Designing a Minibinder for an LprI-like Domain

How does a small protein grip a helical surface where a few nonpolar side chains lie among many charged ones? Covering nonpolar groups is generally favorable, but charged groups that lose their water need suitable partners. The target here is a lysozyme inhibitor LprI-like N-terminal domain-containing protein from Calotrichaceae, and the binder is a 63-residue miniprotein with three helices.

Target sequence: MKLYLQISLLLLNGLLIWGTNTTPNLAQNTPKPVPQTLPPPNCKDPQTTRDTIECGRIAYREADKKLLSVYKQLQAKLGGTQKKRLITSHENWMKYRDSACAFESKMYEGGSLEPPTRISCYARVTTQRLRDLDVWLQELNRR

Starting binder sequence: MKKIDLSKYSEPLLRAGRRYRNGEISYDEFKAAVRAILSGEDLDEAQVRAITYAVRRALAEEE

Folding the sequences together gives this model.
Amino acid sequence: MKLYLQISLLLLNGLLIWGTNTTPNLAQNTPKPVPQTLPPPNCKDPQTTRDTIECGRIAYREADKKLLSVYKQLQAKLGGTQKKRLITSHENWMKYRDSACAFESKMYEGGSLEPPTRISCYARVTTQRLRDLDVWLQELNRR
Amino acid sequence: MKKIDLSKYSEPLLRAGRRYRNGEISYDEFKAAVRAILSGEDLDEAQVRAITYAVRRALAEEE
């Protein structure tokens, strides 16, 4: 027996329950984060471990967001067996990234280079995957 | 067809998703967090994958 999980936007769509509950201002009453006053990291020429880690996080987040968008668009343009192949290959790629970056970072296990090596690997591998998938999105868009 | 109501798990799922988005946890760790948060559900791998994907999409839409 297969269980089909129907993904809904219920995670954020509690908004559709508006008007029946006047007590919980929880989301609206959450304090805004106070911006940090630390200088921005130097990503043009990283000088410190902090620079390397923060710049790696920025690069990884940007690449991951773009990759998620490209992946979503590819799924929408593909059907049948090719869509299934994309889903399978992308799942395997995420596992590959995790293990490959664990290998690289654990070369420095317990040392100060472990965290920056890990996040830099995530940023690099994710950026390359984005480039690889974007080739196919551009090809489908040309048609 | 069986549906799982994710609304009662939304805050811990979004916290796990933000850690993943920030590179603080791996994809395998994100999937493990989903299983731990929904420990009362009998999730297969496809369901865990679908939940992680939904959380990531929801976060991307928040900007």
């Amino acid at each position: 027996m297969k269980l089909y999980l129907q993904i809904s936007l219920l995670l954020l769509n509690g908004l559709l329950i508006w008007g029946t509950n006047t007590t919980p201002n929880l989301a609206q009453n959450t304090p805004k984060p106070v911006p940090q006053t630390l200088p921005p990291p130097n990503c043009k020429d990283p000088q410190t471990t902090r620079d390397t880690i923060e710049c790696g996080r920025i690069a990884y987040r940007e690449a991951d967001k773009k990759l998620l968008s490209v992946y979503k668009q590819l799924q929408a343009k593909l059907g049948g067996t090719q869509k299934k192949r994309l889903i399978t290959s992308h799942e395997n790629w995420m596992k590959y990234r995790d293990s490959a970056c664990a290998f690289e970072s654990k070369m420095y296990e317990g040392g100060s280079l472990e965290p920056p090596t890990r996040i830099s690997c995530y940023a690099r591998v994710t950026t390359q995957r984005l480039r690889d998938l974007d080739v196919w999105l551009q090809e489908l868009n040309r048609r | 067809m069986k549906k799982i109501d994710l609304s009662k798990y939304s805050e811990p799922l979004l916290r796990a998703g933000r850690r993943y988005r920030n590179g603080e946890i791996s994809y395998d760790e994100f999937k493990a967090a989903v299983r731990a948060i929904l420990s009362g559900e009998d999730l297969d791998e496809a369901q865990v994958r679908a939940i992680t994907y939904a959380v990531r999409r929801a976060l991307a839409e928040e900007e």

The site mixes target Leu68, Tyr71 and Met94 with acidic Asp64, Glu91 and Asp98 and basic Arg61, Lys72 and Lys95. Every structure here is modeled, so every effect on binding is a prediction rather than a measurement. Each design makes one swap in the working design, the best binder so far, and is compared with it. A swap is carried forward only where stated.

What happens with Tyr27Phe, in the binder's second helix? The design ranks lower. Tyr27 hydrogen bonds to target Glu91 and rests against both Glu91 and Met94. Phenylalanine keeps the Met94 contact and a backbone hydrogen bond to target Asp98, but loses its hold on Glu91. The missing hydroxyl probably explains the drop, which occurs even though binder Glu63 gains a salt bridge to target Arg61.

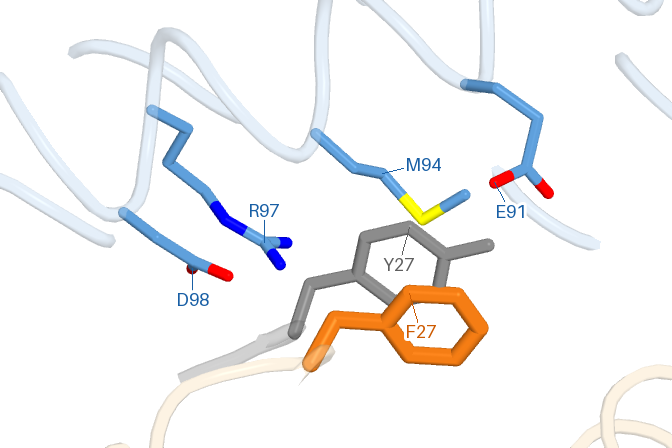
Tyr27Phe, with the old side chain gray, the new one orange, and target Glu91, Met94, Arg97 and Asp98 blue. Here and below, any dashes link polar atoms that lie close in one sampled model; only those that persist from model to model count as bonds in the text.

How does Glu45Trp, in the third helix, fare? It is disfavored by the calculation. Binder Glu45 sits near the like charge of target Glu91, and tryptophan removes that pairing without finding a stable contact. The binder shifts, gaining salt bridges elsewhere but losing the hydrogen bond from its Tyr27 to Glu91, a loss that may outweigh the relief.

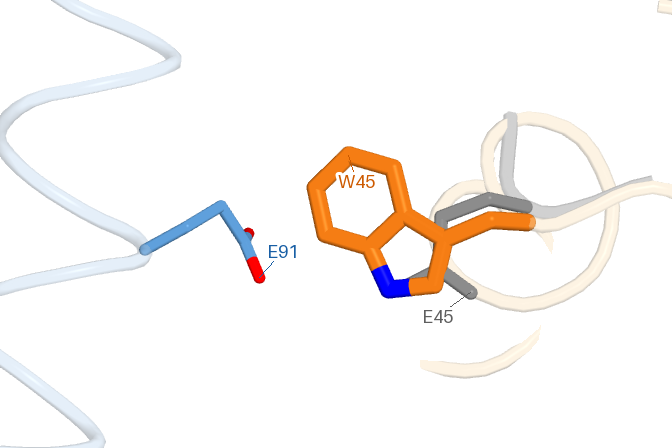
Glu45Trp near target Glu91, with the old binder overlaid on the new pose.

What does Arg56Leu do, farther along the third helix? It comes out far behind in the prediction. Binder Arg56 forms a salt bridge with target Asp64 while lying against target Leu68, a natural fit for a long chain with a positive tip. Leucine cannot pair with the acid, and the model no longer places the binder reliably.

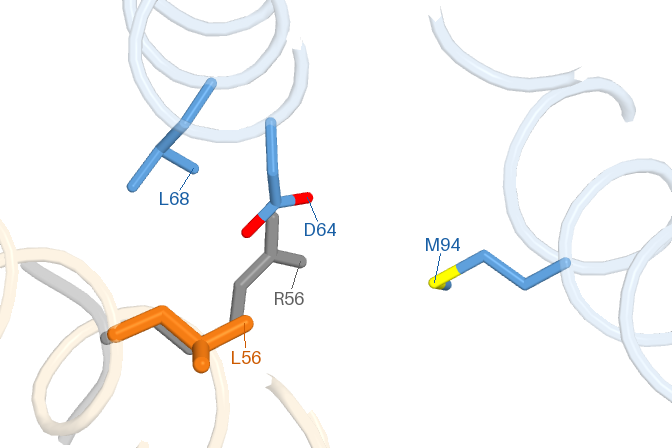
Arg56Leu with target Asp64, Leu68 and Met94.

Where does Tyr53Gly, also in the third helix, rank? It ranks lower. The tyrosine ring covers target Leu68 and Tyr71, whereas glycine makes no lasting contact. Uncovering this nonpolar patch is the likely cost, and glycine's flexibility may also weaken the helix.

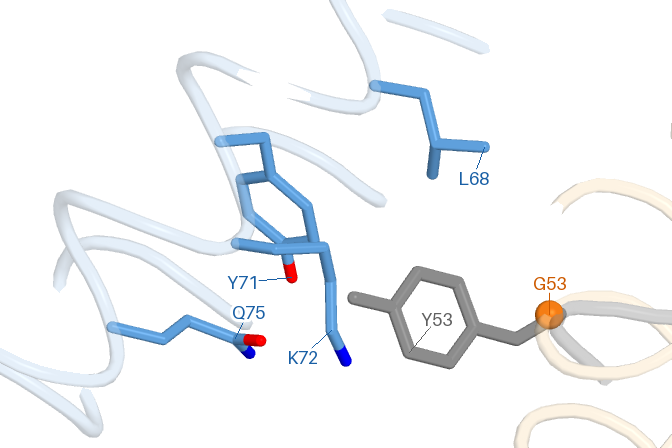
Tyr53Gly with target Leu68, Tyr71, Lys72 and Gln75.

What comes of Glu63Gly, at the binder's C-terminus? The design underperforms in silico. Glutamate only grazes target Lys65 at this stage, and glycine does the same. The binder shifts, but the contacts offer no clear explanation.

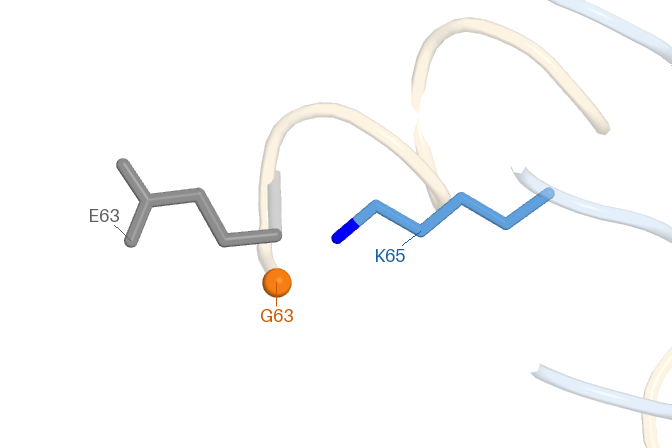
Glu63Gly beside target Lys65.

How does Arg57Ile, in the binder's third helix, compare? It ranks far higher and becomes the working design. Binder Arg57 holds a positive charge near target Lys72, while isoleucine settles against target Leu68. In the shifted pose, binder Glu61 forms a salt bridge with Lys72, although binder Asn22 loses its hydrogen bond to target Arg61. The gain plausibly comes from exchanging repulsion for nonpolar contact and a complementary charge pair.

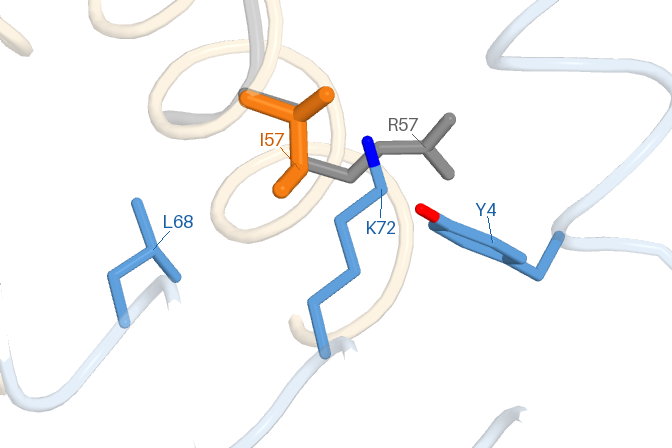
Arg57Ile with target Tyr4, Leu68 and Lys72.

What is the effect of Lys31Arg, in the second helix? It comes out ahead in the prediction and joins Ile57 in the working design. Lysine forms a salt bridge with target Glu91 and sits near target Lys95. Arginine gives up the bridge and lies against Lys95 despite their like charges. As the pose adjusts, binder Tyr20 gains a backbone hydrogen bond to target Tyr60, and binder Lys3 leaves target Gln6. Charge alone would suggest the opposite result, so the new packing and pose may be responsible.

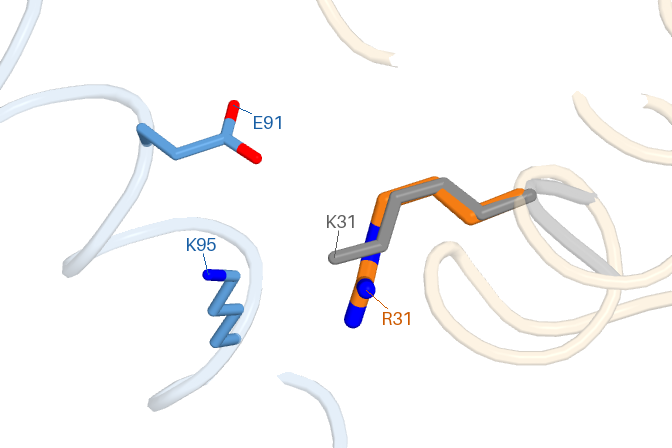
Lys31Arg with target Glu91 and Lys95.

What happens with Arg49Phe, in the third helix? The calculation strongly disfavors it. Binder Arg49 lies against target Ile87 and Glu91, and phenylalanine exchanges Ile87 for target Leu12. Binder Leu6, Ser10 and Val55 now meet target Trp18, while binder Tyr27 loses its contacts with Glu91. The ring may draw the binder toward the target's hydrophobic N-terminal stretch at the expense of the helical site.

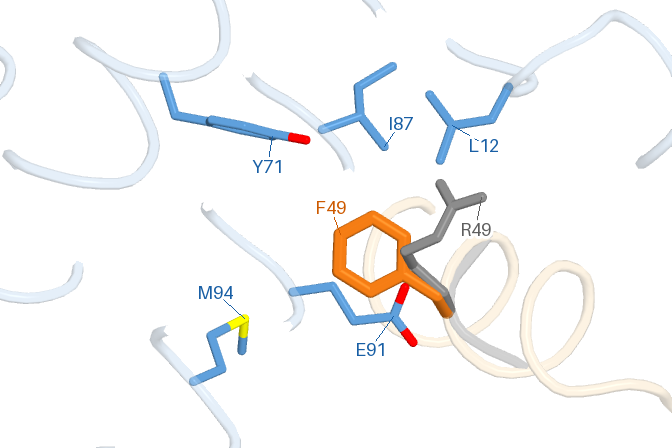
Arg49Phe with target Leu12, Tyr71, Ile87, Glu91 and Met94, the old binder overlaid on the new pose.

And Arg49Asn, at the same position? It ranks about level and is not kept. Asparagine gives up target Ile87 but stays against target Glu91 and hydrogen bonds to it. Binder Glu45 gains a salt bridge to target Lys95, while binder Tyr27 loses its packing against Glu91. These changes appear to cancel.

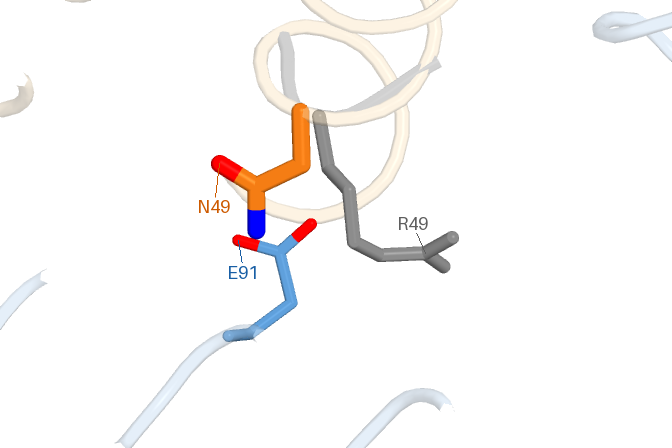
Arg49Asn beside target Glu91, with the old binder overlaid on the new pose.

How does Tyr53Leu fare in the third helix? It comes out behind in the prediction. Binder Tyr53 now hydrogen bonds to target Gln75 as well as covering Leu68 and Tyr71, whereas leucine only brushes Leu68 and Gln75. The links from binder Tyr20 to target Tyr60 and from binder Glu61 to target Lys72 also disappear. Nonpolar character alone seems insufficient without tyrosine's reach and hydroxyl.

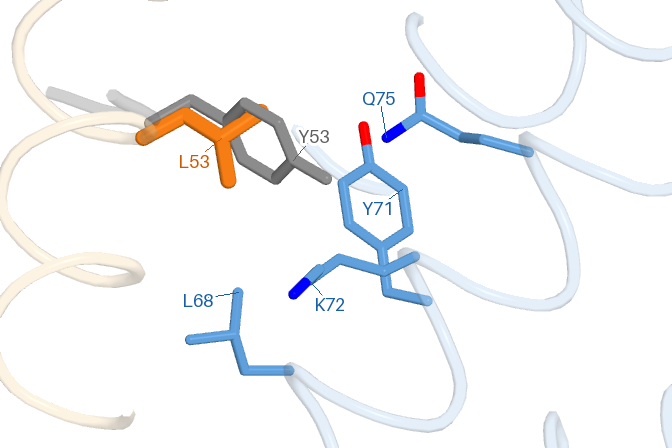
Tyr53Leu with target Leu68, Tyr71, Lys72 and Gln75.

What does Glu63Leu do at the end of the chain? It underperforms by a wide margin in silico. In the current working design, binder Glu63 forms salt bridges with target Arg61 and Lys65. With leucine, the calculation finds no dependable arrangement for the complex, suggesting that the acidic tail helps position the binder on this basic patch.

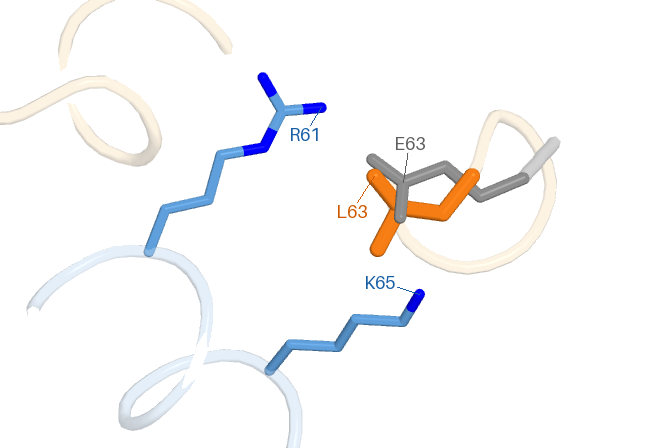
Glu63Leu with target Arg61 and Lys65, the variant overlaid on the earlier pose.

Where does Ile57Gln, in the third helix, rank? It falls below the working design. Isoleucine nestles against target Leu68 and Lys72, but polar glutamine hardly meets either, and binder Glu61 loses its bridge to Lys72. Since glutamine is also uncharged, isoleucine's advantage probably involves nonpolar packing as well as removal of the original positive charge.

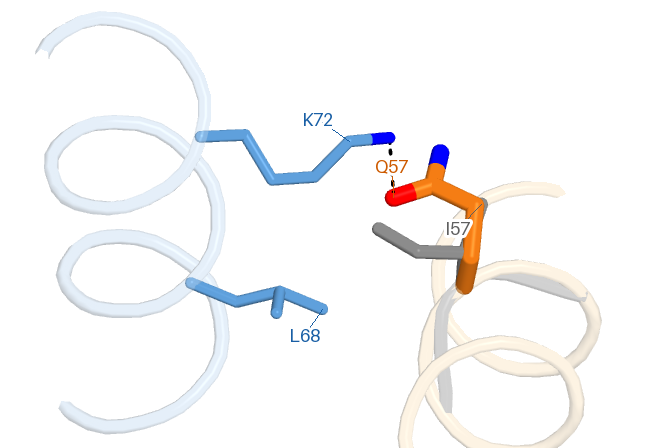
Ile57Gln with target Leu68 and Lys72, the old binder overlaid on the new pose.

What comes of Asn22Asp, in the first helix? The prediction is essentially unchanged, and asparagine stays. Binder Asn22 only skims target Arg57 and Tyr60, while aspartate forms a salt bridge with target Arg61. The new pair may merely repay the cost of drawing its charges away from water.

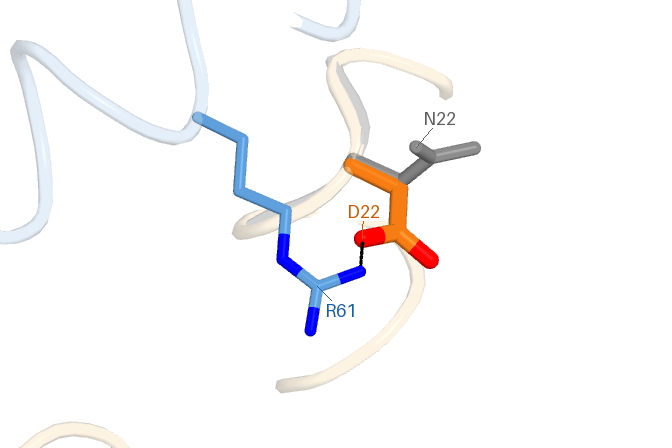
Asn22Asp beside target Arg61, with the old binder overlaid on the new pose.

How does Gly23Phe, in the loop after the first helix, compare? It ranks far lower. Glycine makes a backbone hydrogen bond to target Arg118, whereas phenylalanine presses against target Tyr60, Arg118, Ile119 and Tyr122. The glycine's bond is lost, as are backbone bonds from binder Tyr20 and Asp28 to target Tyr60 and Asp98, respectively. The bulky ring probably displaces the binder or distorts a turn suited to glycine.

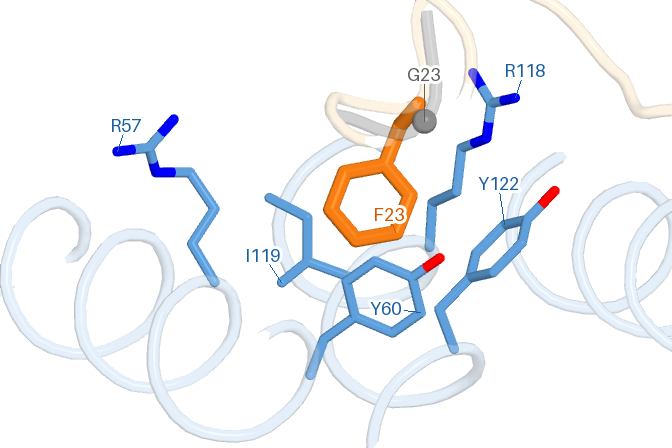
Gly23Phe with target Arg57, Tyr60, Arg118, Ile119 and Tyr122, the old binder overlaid on the new pose.

What is the effect of Tyr20Leu, in the first helix? It is heavily disfavored by the calculation. Tyrosine hydrogen bonds to target Arg97 and has a backbone bond with target Tyr60, while leucine retains only a glancing contact with Tyr60. Binder Asp28 also loses its bond to target Asp98, and binder Arg31 its packing against target Lys95, so Tyr20 may help seat the second helix.

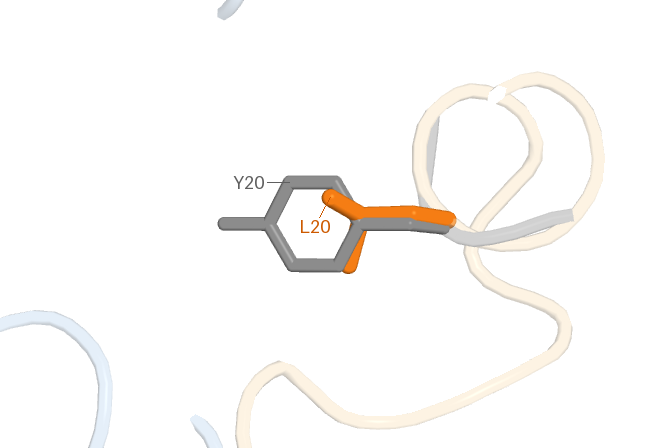
Tyr20Leu, with the old binder overlaid on the new pose and no target residue near enough to draw.

What happens with Tyr27Val, in the second helix? The design comes out behind in the prediction. Valine keeps the contact with target Met94 and the backbone bond to Asp98, but loses target Glu91 and Lys95. New salt bridges from binder Asp28 and Arg31 do not make up for losses here and elsewhere. As with phenylalanine, the result points to the value of tyrosine's bond to Glu91.

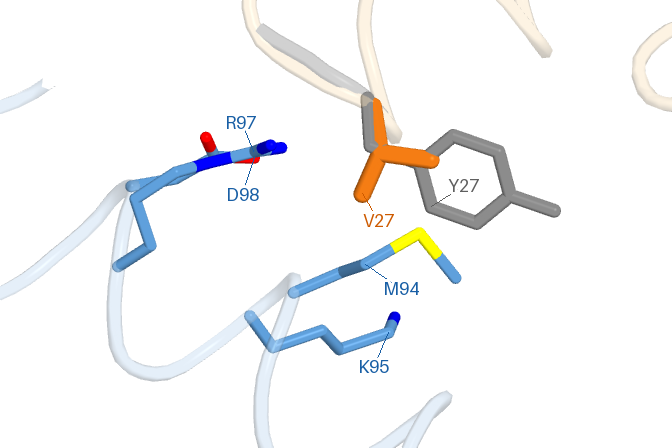
Tyr27Val with target Met94, Lys95, Arg97 and Asp98, the old binder overlaid on the new pose.

How does Arg56Met fare in the third helix? It ranks far lower. Methionine is long and flexible and could in principle lie against target Leu68, but it cannot reproduce arginine's salt bridge to target Asp64. As with leucine, no trustworthy pose emerges, which suggests that the charge matters.

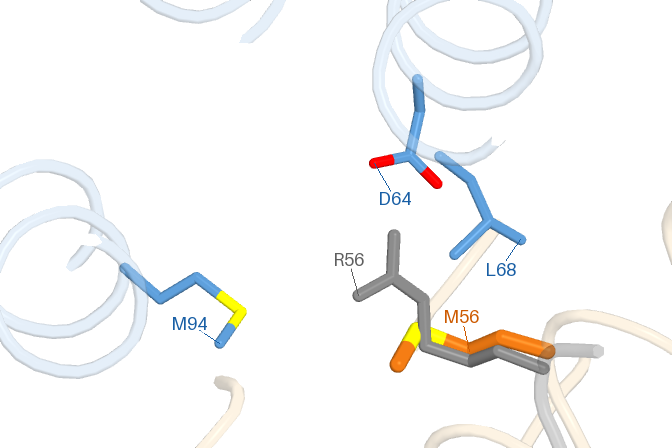
Arg56Met with target Asp64, Leu68 and Met94.

What does Glu24Arg do in the loop between the first two helices? It performs about equally in silico and is not retained. Glutamate makes only marginal contact with target Arg57 and Arg118. The new arginine lies against target Arg57, where added packing may offset the repulsion between like charges.

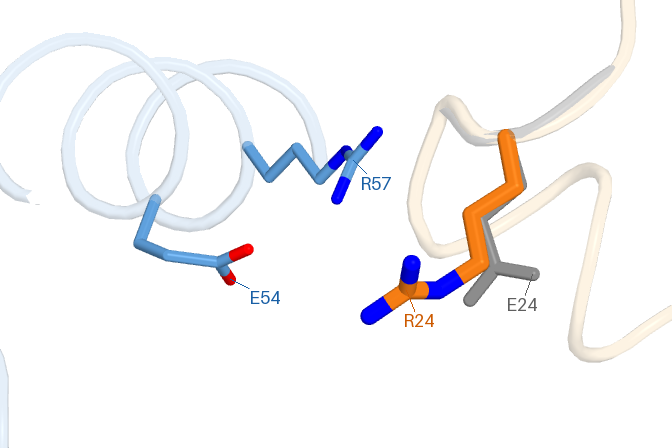
Glu24Arg with target Glu54 and Arg57, the old binder overlaid on the new pose.

Where does Tyr53Gly rank with binder Ile57 and Arg31 in place? It comes out far behind in the prediction. Glycine forfeits the contacts with target Leu68, Tyr71 and Gln75. In addition, binder Ile57 leaves Leu68, and binder Glu61 loses its bridge to target Lys72. The penalty is larger than in the starting binder, perhaps because these neighboring contacts now depend on the tyrosine.

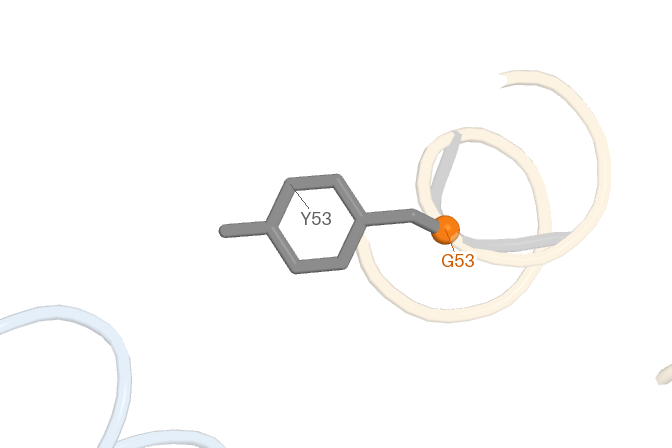
Tyr53Gly, with the old binder overlaid on the new pose and no target residue near enough to draw.

The best design overall carries Arg57Ile and Lys31Arg, and it ranks far higher than the starting binder, with a confidently predicted interface.

Final binder sequence: MKKIDLSKYSEPLLRAGRRYRNGEISYDEFRAAVRAILSGEDLDEAQVRAITYAVRIALAEEE

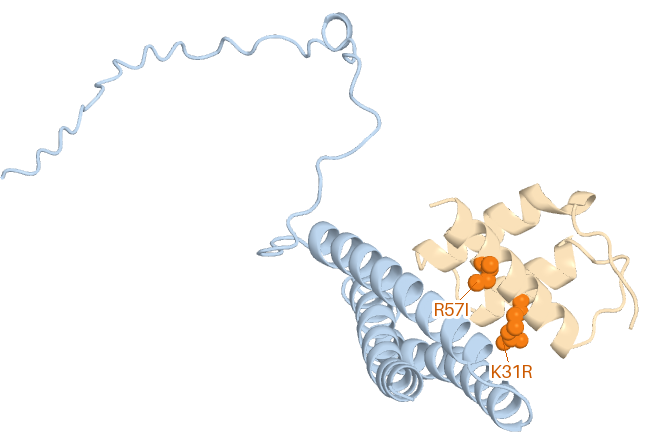
The final complex, with the target pale blue, the binder pale orange, and the changed side chains, Arg31 and Ile57, as orange spheres.

The predictions favor a binder whose third helix covers the patch around target Leu68, with tyrosine at binder position 53 and nonpolar isoleucine at 57. Around this patch they favor complementary charges: binder Arg56 for target Asp64, binder Glu61 for target Lys72, and binder Glu63 for target Arg61 and Lys65. Across the rest of the binder, they favor tyrosines at 20 and 27 to hydrogen bond with target Arg97 and Glu91, glycine at 23, and arginine over lysine at 31. Binder positions 22 and 24 tolerate the charge changes tried, and 49 accepts arginine or asparagine.

The calculations argue against trimming the interface tyrosines, removing the charge at binder position 56 or 63, or putting arginine or glutamine at 57. They also disfavor the bulky aromatics tried at 23, 45 and 49, each of which shifts the binder and costs existing hydrogen bonds.